# Binding a helix and a strand edge on the uS3 KH domain

A surface that combines exposed backbone, hydrophobic side chains and charged groups poses a chemical problem: a binder must cover the nonpolar parts without leaving polar groups stranded. The target here was such a surface, on the type-2 KH domain of small ribosomal subunit protein uS3 from Gluconobacter oxydans.

Target sequence: LRAFLRRKLSGAGVSRVVIERPAKKPRVTIYAARPGVVIGKKGQDIDALRKELSRMAKTDVALNIVEIR

Starting binder, 93 residues: SNAKELAGIAKIVLKKLMSDEIPSYVIDAMAKVFENLPDRIVVNVDLLKDAKKMSIEDKVEIFRESLKESMGGEDEEKVEELLKEYEELLEQN

None of these binders was made or assayed; all structures and binding effects were computed.

The starting design laid its first helix across the target and paired a strand with the target's strand edge. Each mutant was built on the current lead, the best design so far, and compared with it. Residues belong to the binder unless marked as the target's.

## 1. Leu14 and Leu17

Lysine went in place of Leu14 and glutamine in place of Leu17, first-helix residues that respectively grazed target Val17 and packed against target Ile30. Predicted binding strongly favored the current lead. The mutant had no reliable docked position, possibly because polar groups now faced a hydrophobic patch.

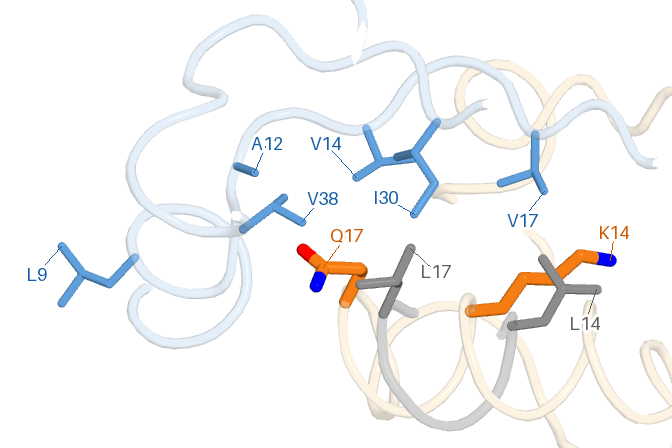
Glutamine at 17 and lysine at 14 near target Val17 and Ile30, with old side chains gray, new ones orange and target residues blue. In every panel, a dashed line is a polar contact in that particular model; the text goes by what most predictions agree on, which may be fewer bonds.

## 2. Asp39 and Ile41

Glutamate went in place of both Asp39 and Ile41, which paired backbones with target Arg21 and Ile19 respectively; Ile41 also packed against the latter. The modelled complex became much less stable. No dependable binding arrangement emerged, perhaps because a carboxylate was costly to bury beside isoleucine.

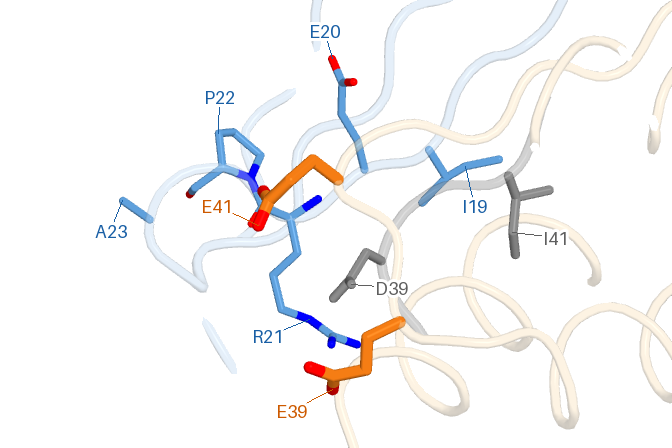
Glutamates at 39 and 41, overlaid on the earlier pose, near target Ile19 and Arg21.

## 3. Leu6 and Ile12

This mutant had tyrosine in place of Leu6, which touched target Ile19 and Arg21, and tryptophan in place of Ile12, which touched target Leu53 and Met56. Predicted affinity was essentially unchanged. Both rings kept those partners. Tyr6 added target Pro26 and a hydrogen bond to target Arg21, and Trp12 added target Leu49 and Glu52. Losses elsewhere, including Arg40's salt bridge, may have offset this.

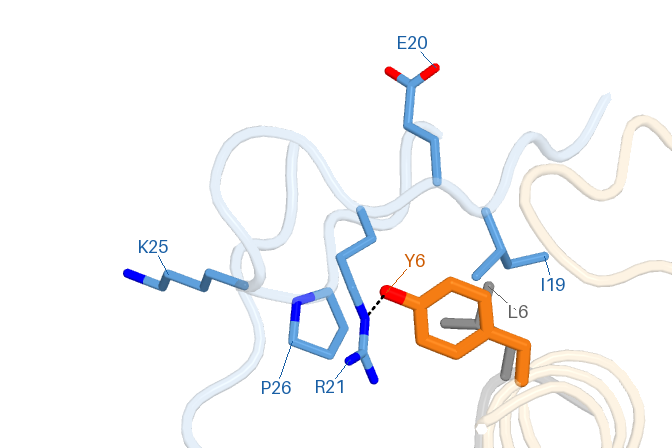
Tyrosine at 6 near target Ile19, Arg21 and Pro26.

## 4. Gly8, Val43 and Ile62

The mutations were lysine in place of Gly8, isoleucine in place of Val43 and valine in place of Ile62. Only Val43 had a steady contact, pairing backbones with target Val17. The predicted advantage went to the mutant, which became the current lead. Ile43 kept the pairing, and Lys8 hydrogen-bonded to the backbone of target Met56. That bond, or replacing a helical glycine, may have helped, but no mutation was isolated.

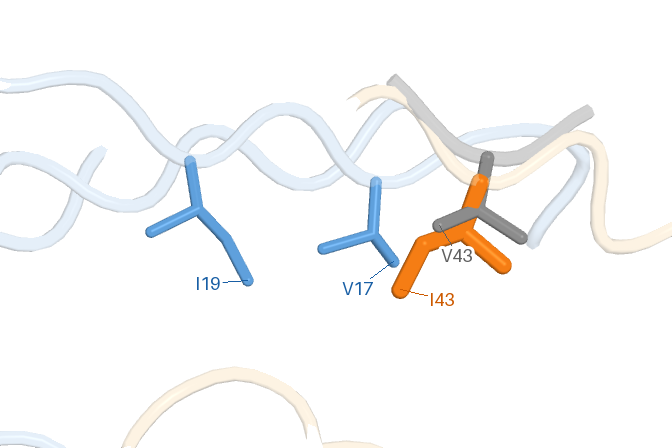
Isoleucine at 43 near target Val17 and Ile19.

## 5. Leu47 and Lys53

Lysine went in place of Leu47 and aspartate in place of Lys53, neither of which steadily touched the target. The computed complex was about as stable as before. Both replacements stayed off the interface, which probably explained the indifference.

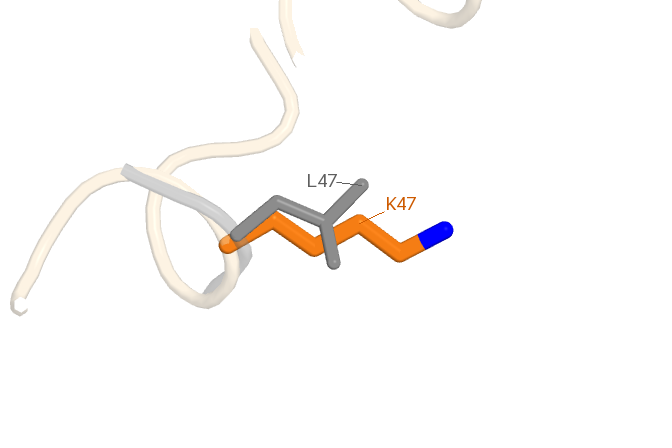
Lysine at 47, with no target residue close enough to draw.

## 6. Glu5, Ala7 and Ser19

Isoleucine went in place of Glu5, serine in place of Ala7 and proline in place of Ser19. Glu5 had salt-bridged target Arg21 and touched target Pro26, Ala7 lacked steady contacts, and Ser19 brushed target Arg6. No real change in affinity was predicted. Ile5 packed against target Thr59 instead, suggesting that the salt bridge was replaceable.

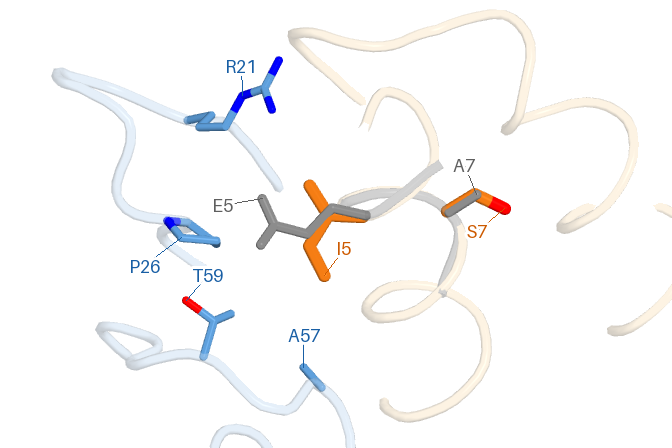
Isoleucine at 5 and serine at 7, with target Arg21, Pro26 and Thr59.

## 7. Asn44, Leu47 and Ser66

This mutant had aspartate in place of Asn44, lysine in place of Leu47 and alanine in place of Ser66. Only Asn44 reached the target, grazing its Ser15 and Arg16. The predicted result was a tie. Asp44 salt-bridged target Arg16, but Ile12 and Val13 left target Leu53, possibly cancelling any benefit.

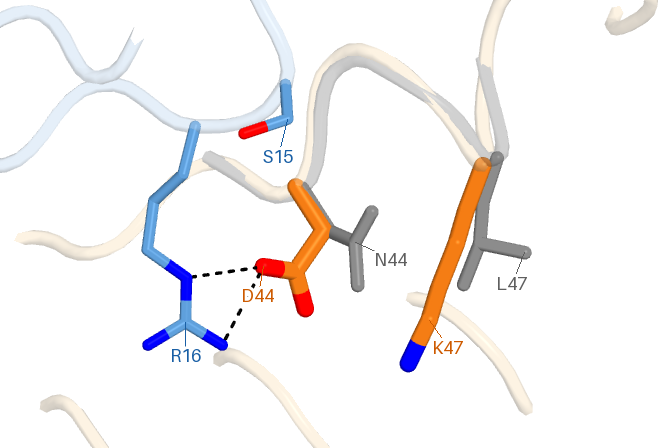
Aspartate at 44 and lysine at 47, with target Ser15 and Arg16.

## 8. Asn44 and Leu47

Aspartate in place of Asn44, at the fringe of the interface, and lysine in place of the noncontacting Leu47 were then tried as a pair. Modelled stability of the complex stayed about level. Asp44 merely brushed target Ser15, so its salt bridge appeared unreliable.

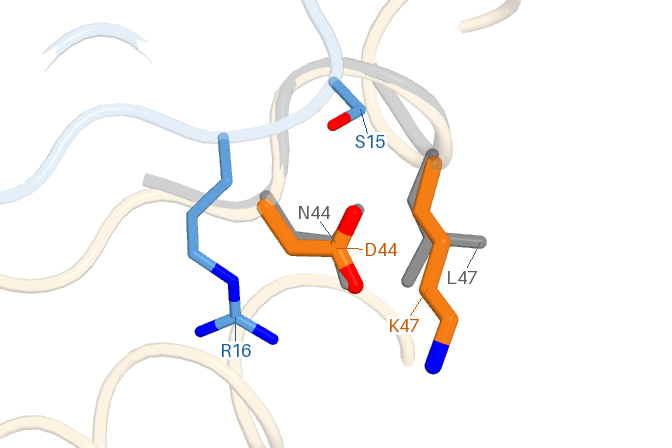
Aspartate at 44 and lysine at 47, with target Ser15 and Arg16.

## 9. Glu5 and Arg40

Valine went in place of Glu5 and histidine in place of Arg40, which had salt-bridged target Arg21 and Glu20 respectively. A large loss of affinity was predicted. Val5 touched target Ala57 and His40 hydrogen-bonded to target Glu20, while Asn2 and Pro38 lost their backbone hydrogen bonds to target Arg21. Since isoleucine had been tolerated at 5, suspicion fell on position 40 or the combination.

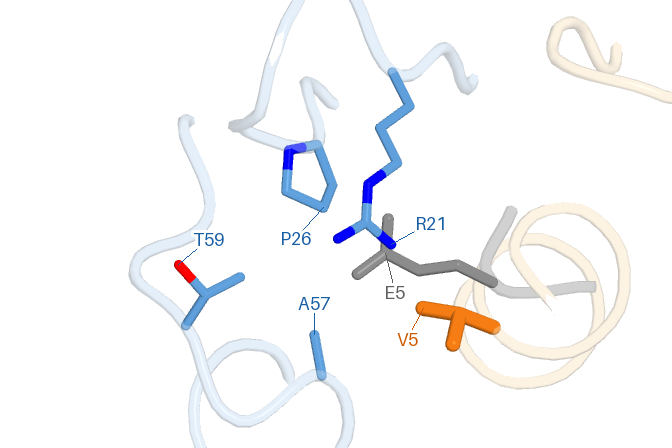
Valine at 5 near target Arg21, Pro26 and Ala57.

## 10. Asn2, Val33 and Glu69

Glutamate went in place of Asn2, isoleucine in place of Val33 and lysine in place of Glu69. Asn2's backbone had bonded to target Arg21, Val33 lacked steady contacts, and Glu69 had salt-bridged target Arg16. Predicted binding favored neither design. Glu2 kept the backbone bond, while Lys69 put like charges together. The contacts did not explain why this was tolerated.

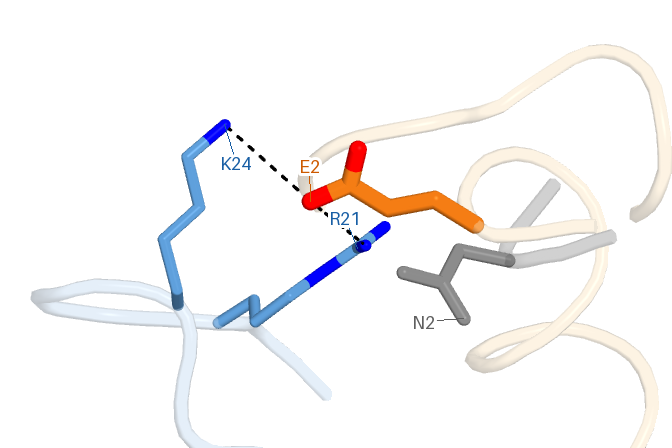
Glutamate at 2 near target Arg21 and Lys24.

## 11. Ile9, Ser19 and Arg40

The mutations were valine in place of Ile9, arginine in place of Ser19 and lysine in place of Arg40. Ile9 had rested on target Ile19, Pro26 and Ala57, Ser19 had skimmed target Arg6, and Arg40 had bridged to target Glu20. The complex was predicted to be less stable. Val9 reached only target Ile19, and Lys40 traded the bridge for contact with target Val18. Either loss could have mattered.

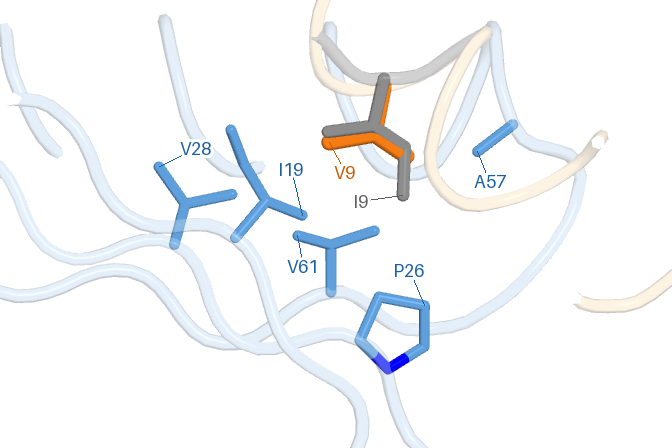
Valine at 9 near target Ile19, Pro26 and Ala57.

## 12. Glu5 and Asn44

Lysine went in place of Glu5, the partner of target Arg21 and Pro26, and glutamine in place of the peripheral Asn44. Predicted affinity fell. Gln44 stayed peripheral, Lys5 only grazed target Thr59, and the backbone bonds from Asn2 and Pro38 to target Arg21 disappeared. A positive charge near that arginine was plausibly worse than a neutral side chain.

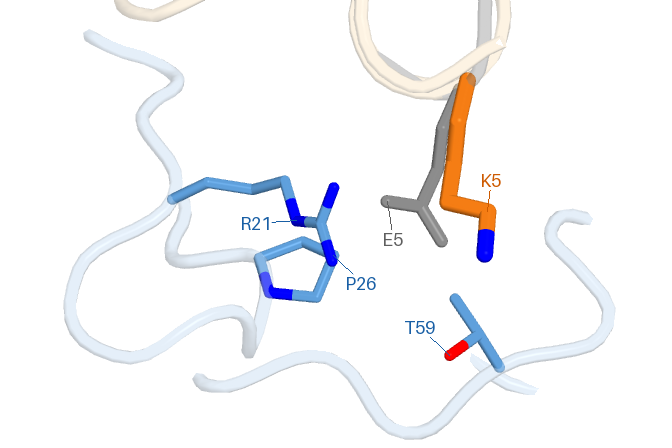
Lysine at 5 near target Arg21, Pro26 and Thr59.

## 13. Asn44 and Glu81

Aspartate went in place of Asn44, near target Ser15 and Arg16, and lysine in place of Glu81, off the interface. The current lead held the predicted advantage. Neither replacement made a substantial contact, and Pro38 lost its bond to target Arg21. Lys81 may have added repulsion toward this basic target, although the contacts gave no clear cause.

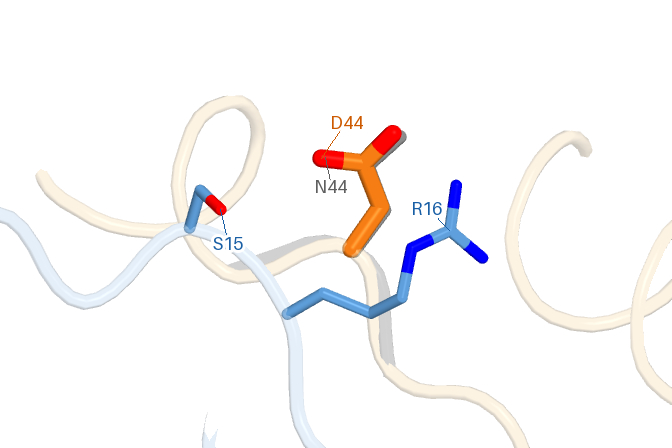
Aspartate at 44 near target Ser15 and Arg16.

## 14. Leu6 and Ile43

This mutant had lysine in place of Leu6, which now touched target Ile19, Glu20, Arg21 and Pro26, and phenylalanine in place of Ile43, paired with target Val17. The computed complex was far less stable. Phe43 kept its pairing and packed there, but Lys6 lost target Arg21 and Pro26. Asn2, Pro38 and Asp39 all lost their hydrogen bonds to that arginine, suggesting disruption by the new charge or the bulky ring.

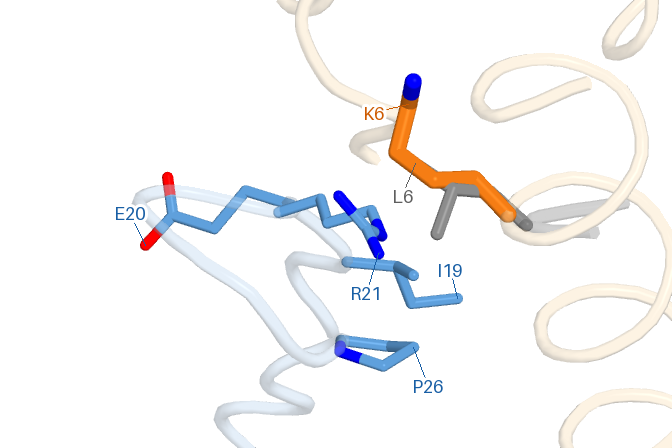
Lysine at 6 near target Ile19, Glu20, Arg21 and Pro26.

## 15. Leu6 and Val42

Valine went in place of Leu6, with those same partners, and lysine in place of Val42, which lay against target Arg16 and Val18. The prediction was a steep loss of affinity. Val6 retained only target Ile19, and Lys42 only target Val18. Valine was probably too short where leucine and tyrosine had served, and target Arg16 may have repelled the lysine.

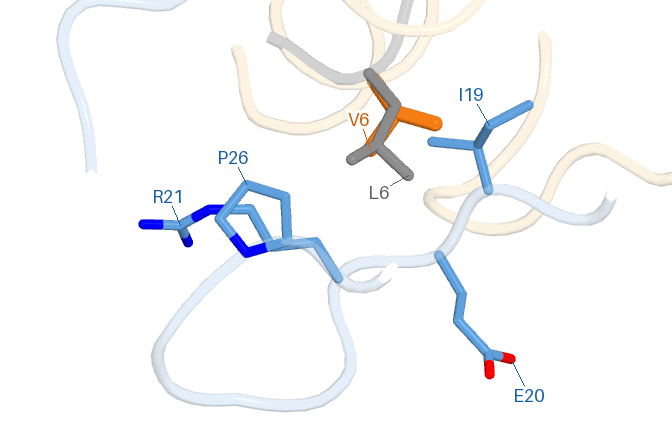
Valine at 6 near target Ile19, Arg21 and Pro26.

## 16. Met18 and Asn44

Valine went in place of Met18, a loop residue by now without steady contacts, and aspartate in place of the peripheral Asn44. Predicted binding favored the mutant, which became the current lead. Val18 packed against target Val14, Ile9 reached target Leu53, and Lys16 bonded to the backbone of target Phe4. Asp44 only grazed target Ser15 and had accompanied no earlier gain, making valine the likelier contributor.

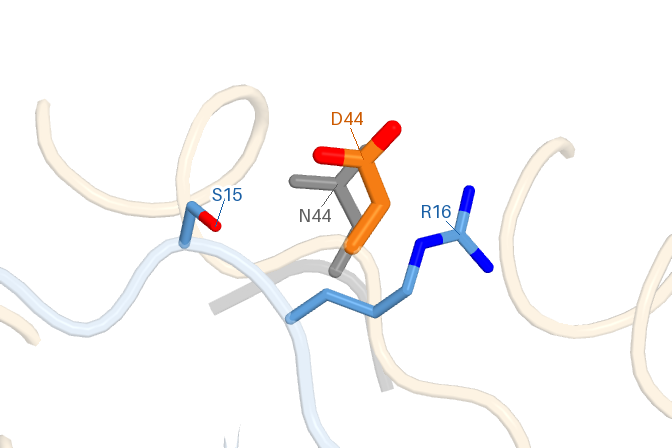
Aspartate at 44 near target Ser15 and Arg16.

## 17. Asn2 and Leu47

Aspartate went in place of Asn2, backbone-bonded to target Arg21, and lysine in place of the noncontacting Leu47. The modelled complex was more stable, and this mutant became the current lead. Asp2 kept the bond, Lys47 stayed clear, and Ile12 and Lys15 reached target Leu1 and Leu5 respectively. Negative charge near target Arg21 may have helped, though glutamate at 2 had brought no gain in another combination.

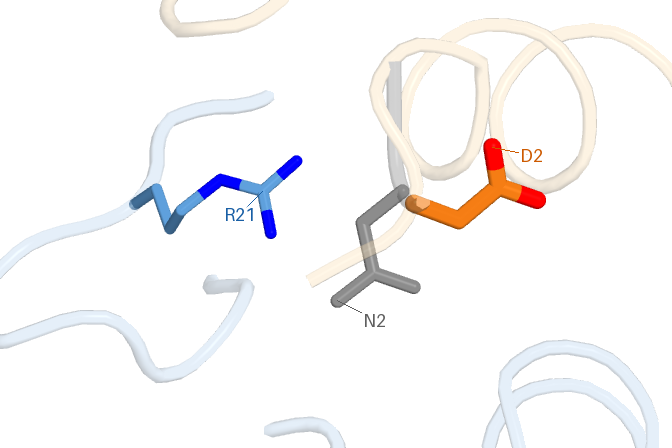
Aspartate at 2 near target Arg21.

## 18. Asp44 and Val45

Tyrosine went in place of Asp44, which brushed target Ser15, and serine in place of Val45, which packed against target Val14, Ser15 and Arg16. A loss of affinity was predicted. Tyr44 lay against target Arg16, while Ser45 kept the backbone pairing with target Ser15 and added a hydrogen bond there. These gains apparently failed to repay the lost valine packing or negative charge.

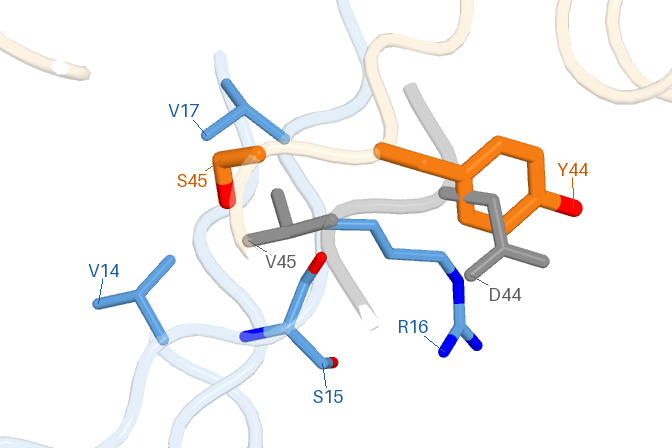
Serine at 45 and tyrosine at 44 near target Val14, Ser15 and Arg16.

## 19. Lys16, Val42 and Ile43

Leucine went in place of both Lys16 and Ile43, and alanine in place of Val42. Lys16 had packed along target Phe4, Leu5, Arg7 and Leu9, making backbone hydrogen bonds there; Val42 and Ile43 had touched target Val18 and Val17 respectively. The predicted advantage stayed with the current lead. Leu43 preserved its contacts, but Leu16 made no hydrogen bonds and Ala42 only skimmed the strand, either of which could have explained the decline.

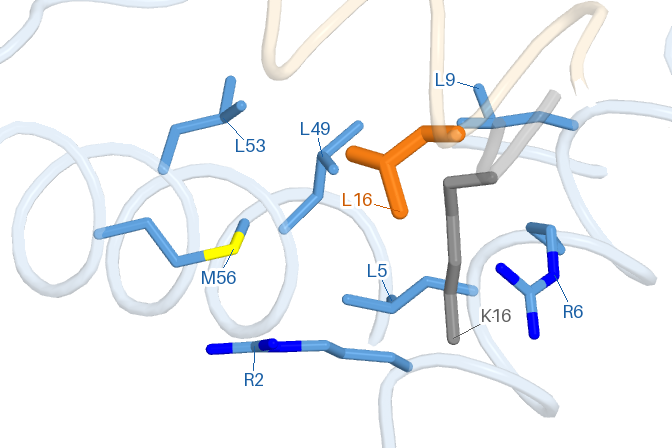
Leucine at 16 near target Leu5, Arg6 and Leu9.

## What this target wants

The best design was mutant 17, which had a confidently modelled interface and was predicted to bind far better than the start. It carried Asp2, Lys8, Val18, Ile43, Asp44, Lys47 and Val62.

Final binder: SDAKELAKIAKIVLKKLVSDEIPSYVIDAMAKVFENLPDRIVIDVDKLKDAKKMSIEDKVEVFRESLKESMGGEDEEKVEELLKEYEELLEQN

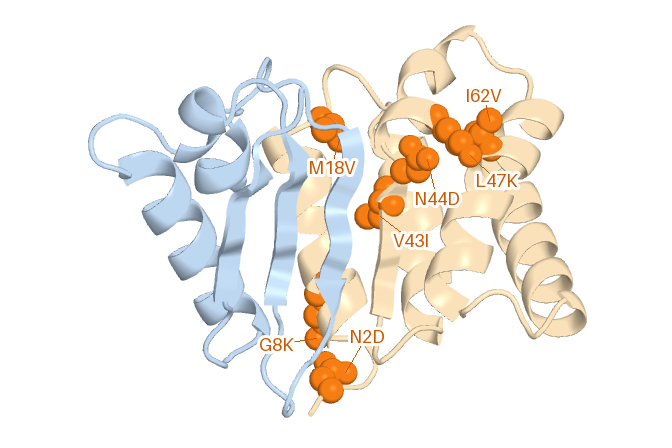
The final complex, with the target pale blue, the binder pale orange and side chains that differ from the start as orange spheres.

Because mutations came in groups, individual preferences remained inferences. The predictions favored a hydrophobic helix face built from Leu6, Ile9, Ile12, Val13 and Leu17, covering target Ile19, Pro26, Ile30 and Leu53, with Val18 against target Val14. Larger aromatics at 6 and 12 were tolerated without benefit. Lys16 supplied both a long nonpolar chain and hydrogen bonds to the target's backbone.

The models also favored continuous backbone pairing through positions 39, 41, 43, 45 and 46, with branched hydrophobic side chains at 41, 42, 43 and 45. Acidic residues at 2 and 5 suited the surroundings of target Arg21, and arginine at 40 seemed worth keeping.

The predictions argued against polar or charged replacements at 14, 17, 41 and 45, shorter side chains at 6, 9 and 42, and lysine at 5 or 6. Extra salt bridges or contacts alone did not ensure better predicted binding.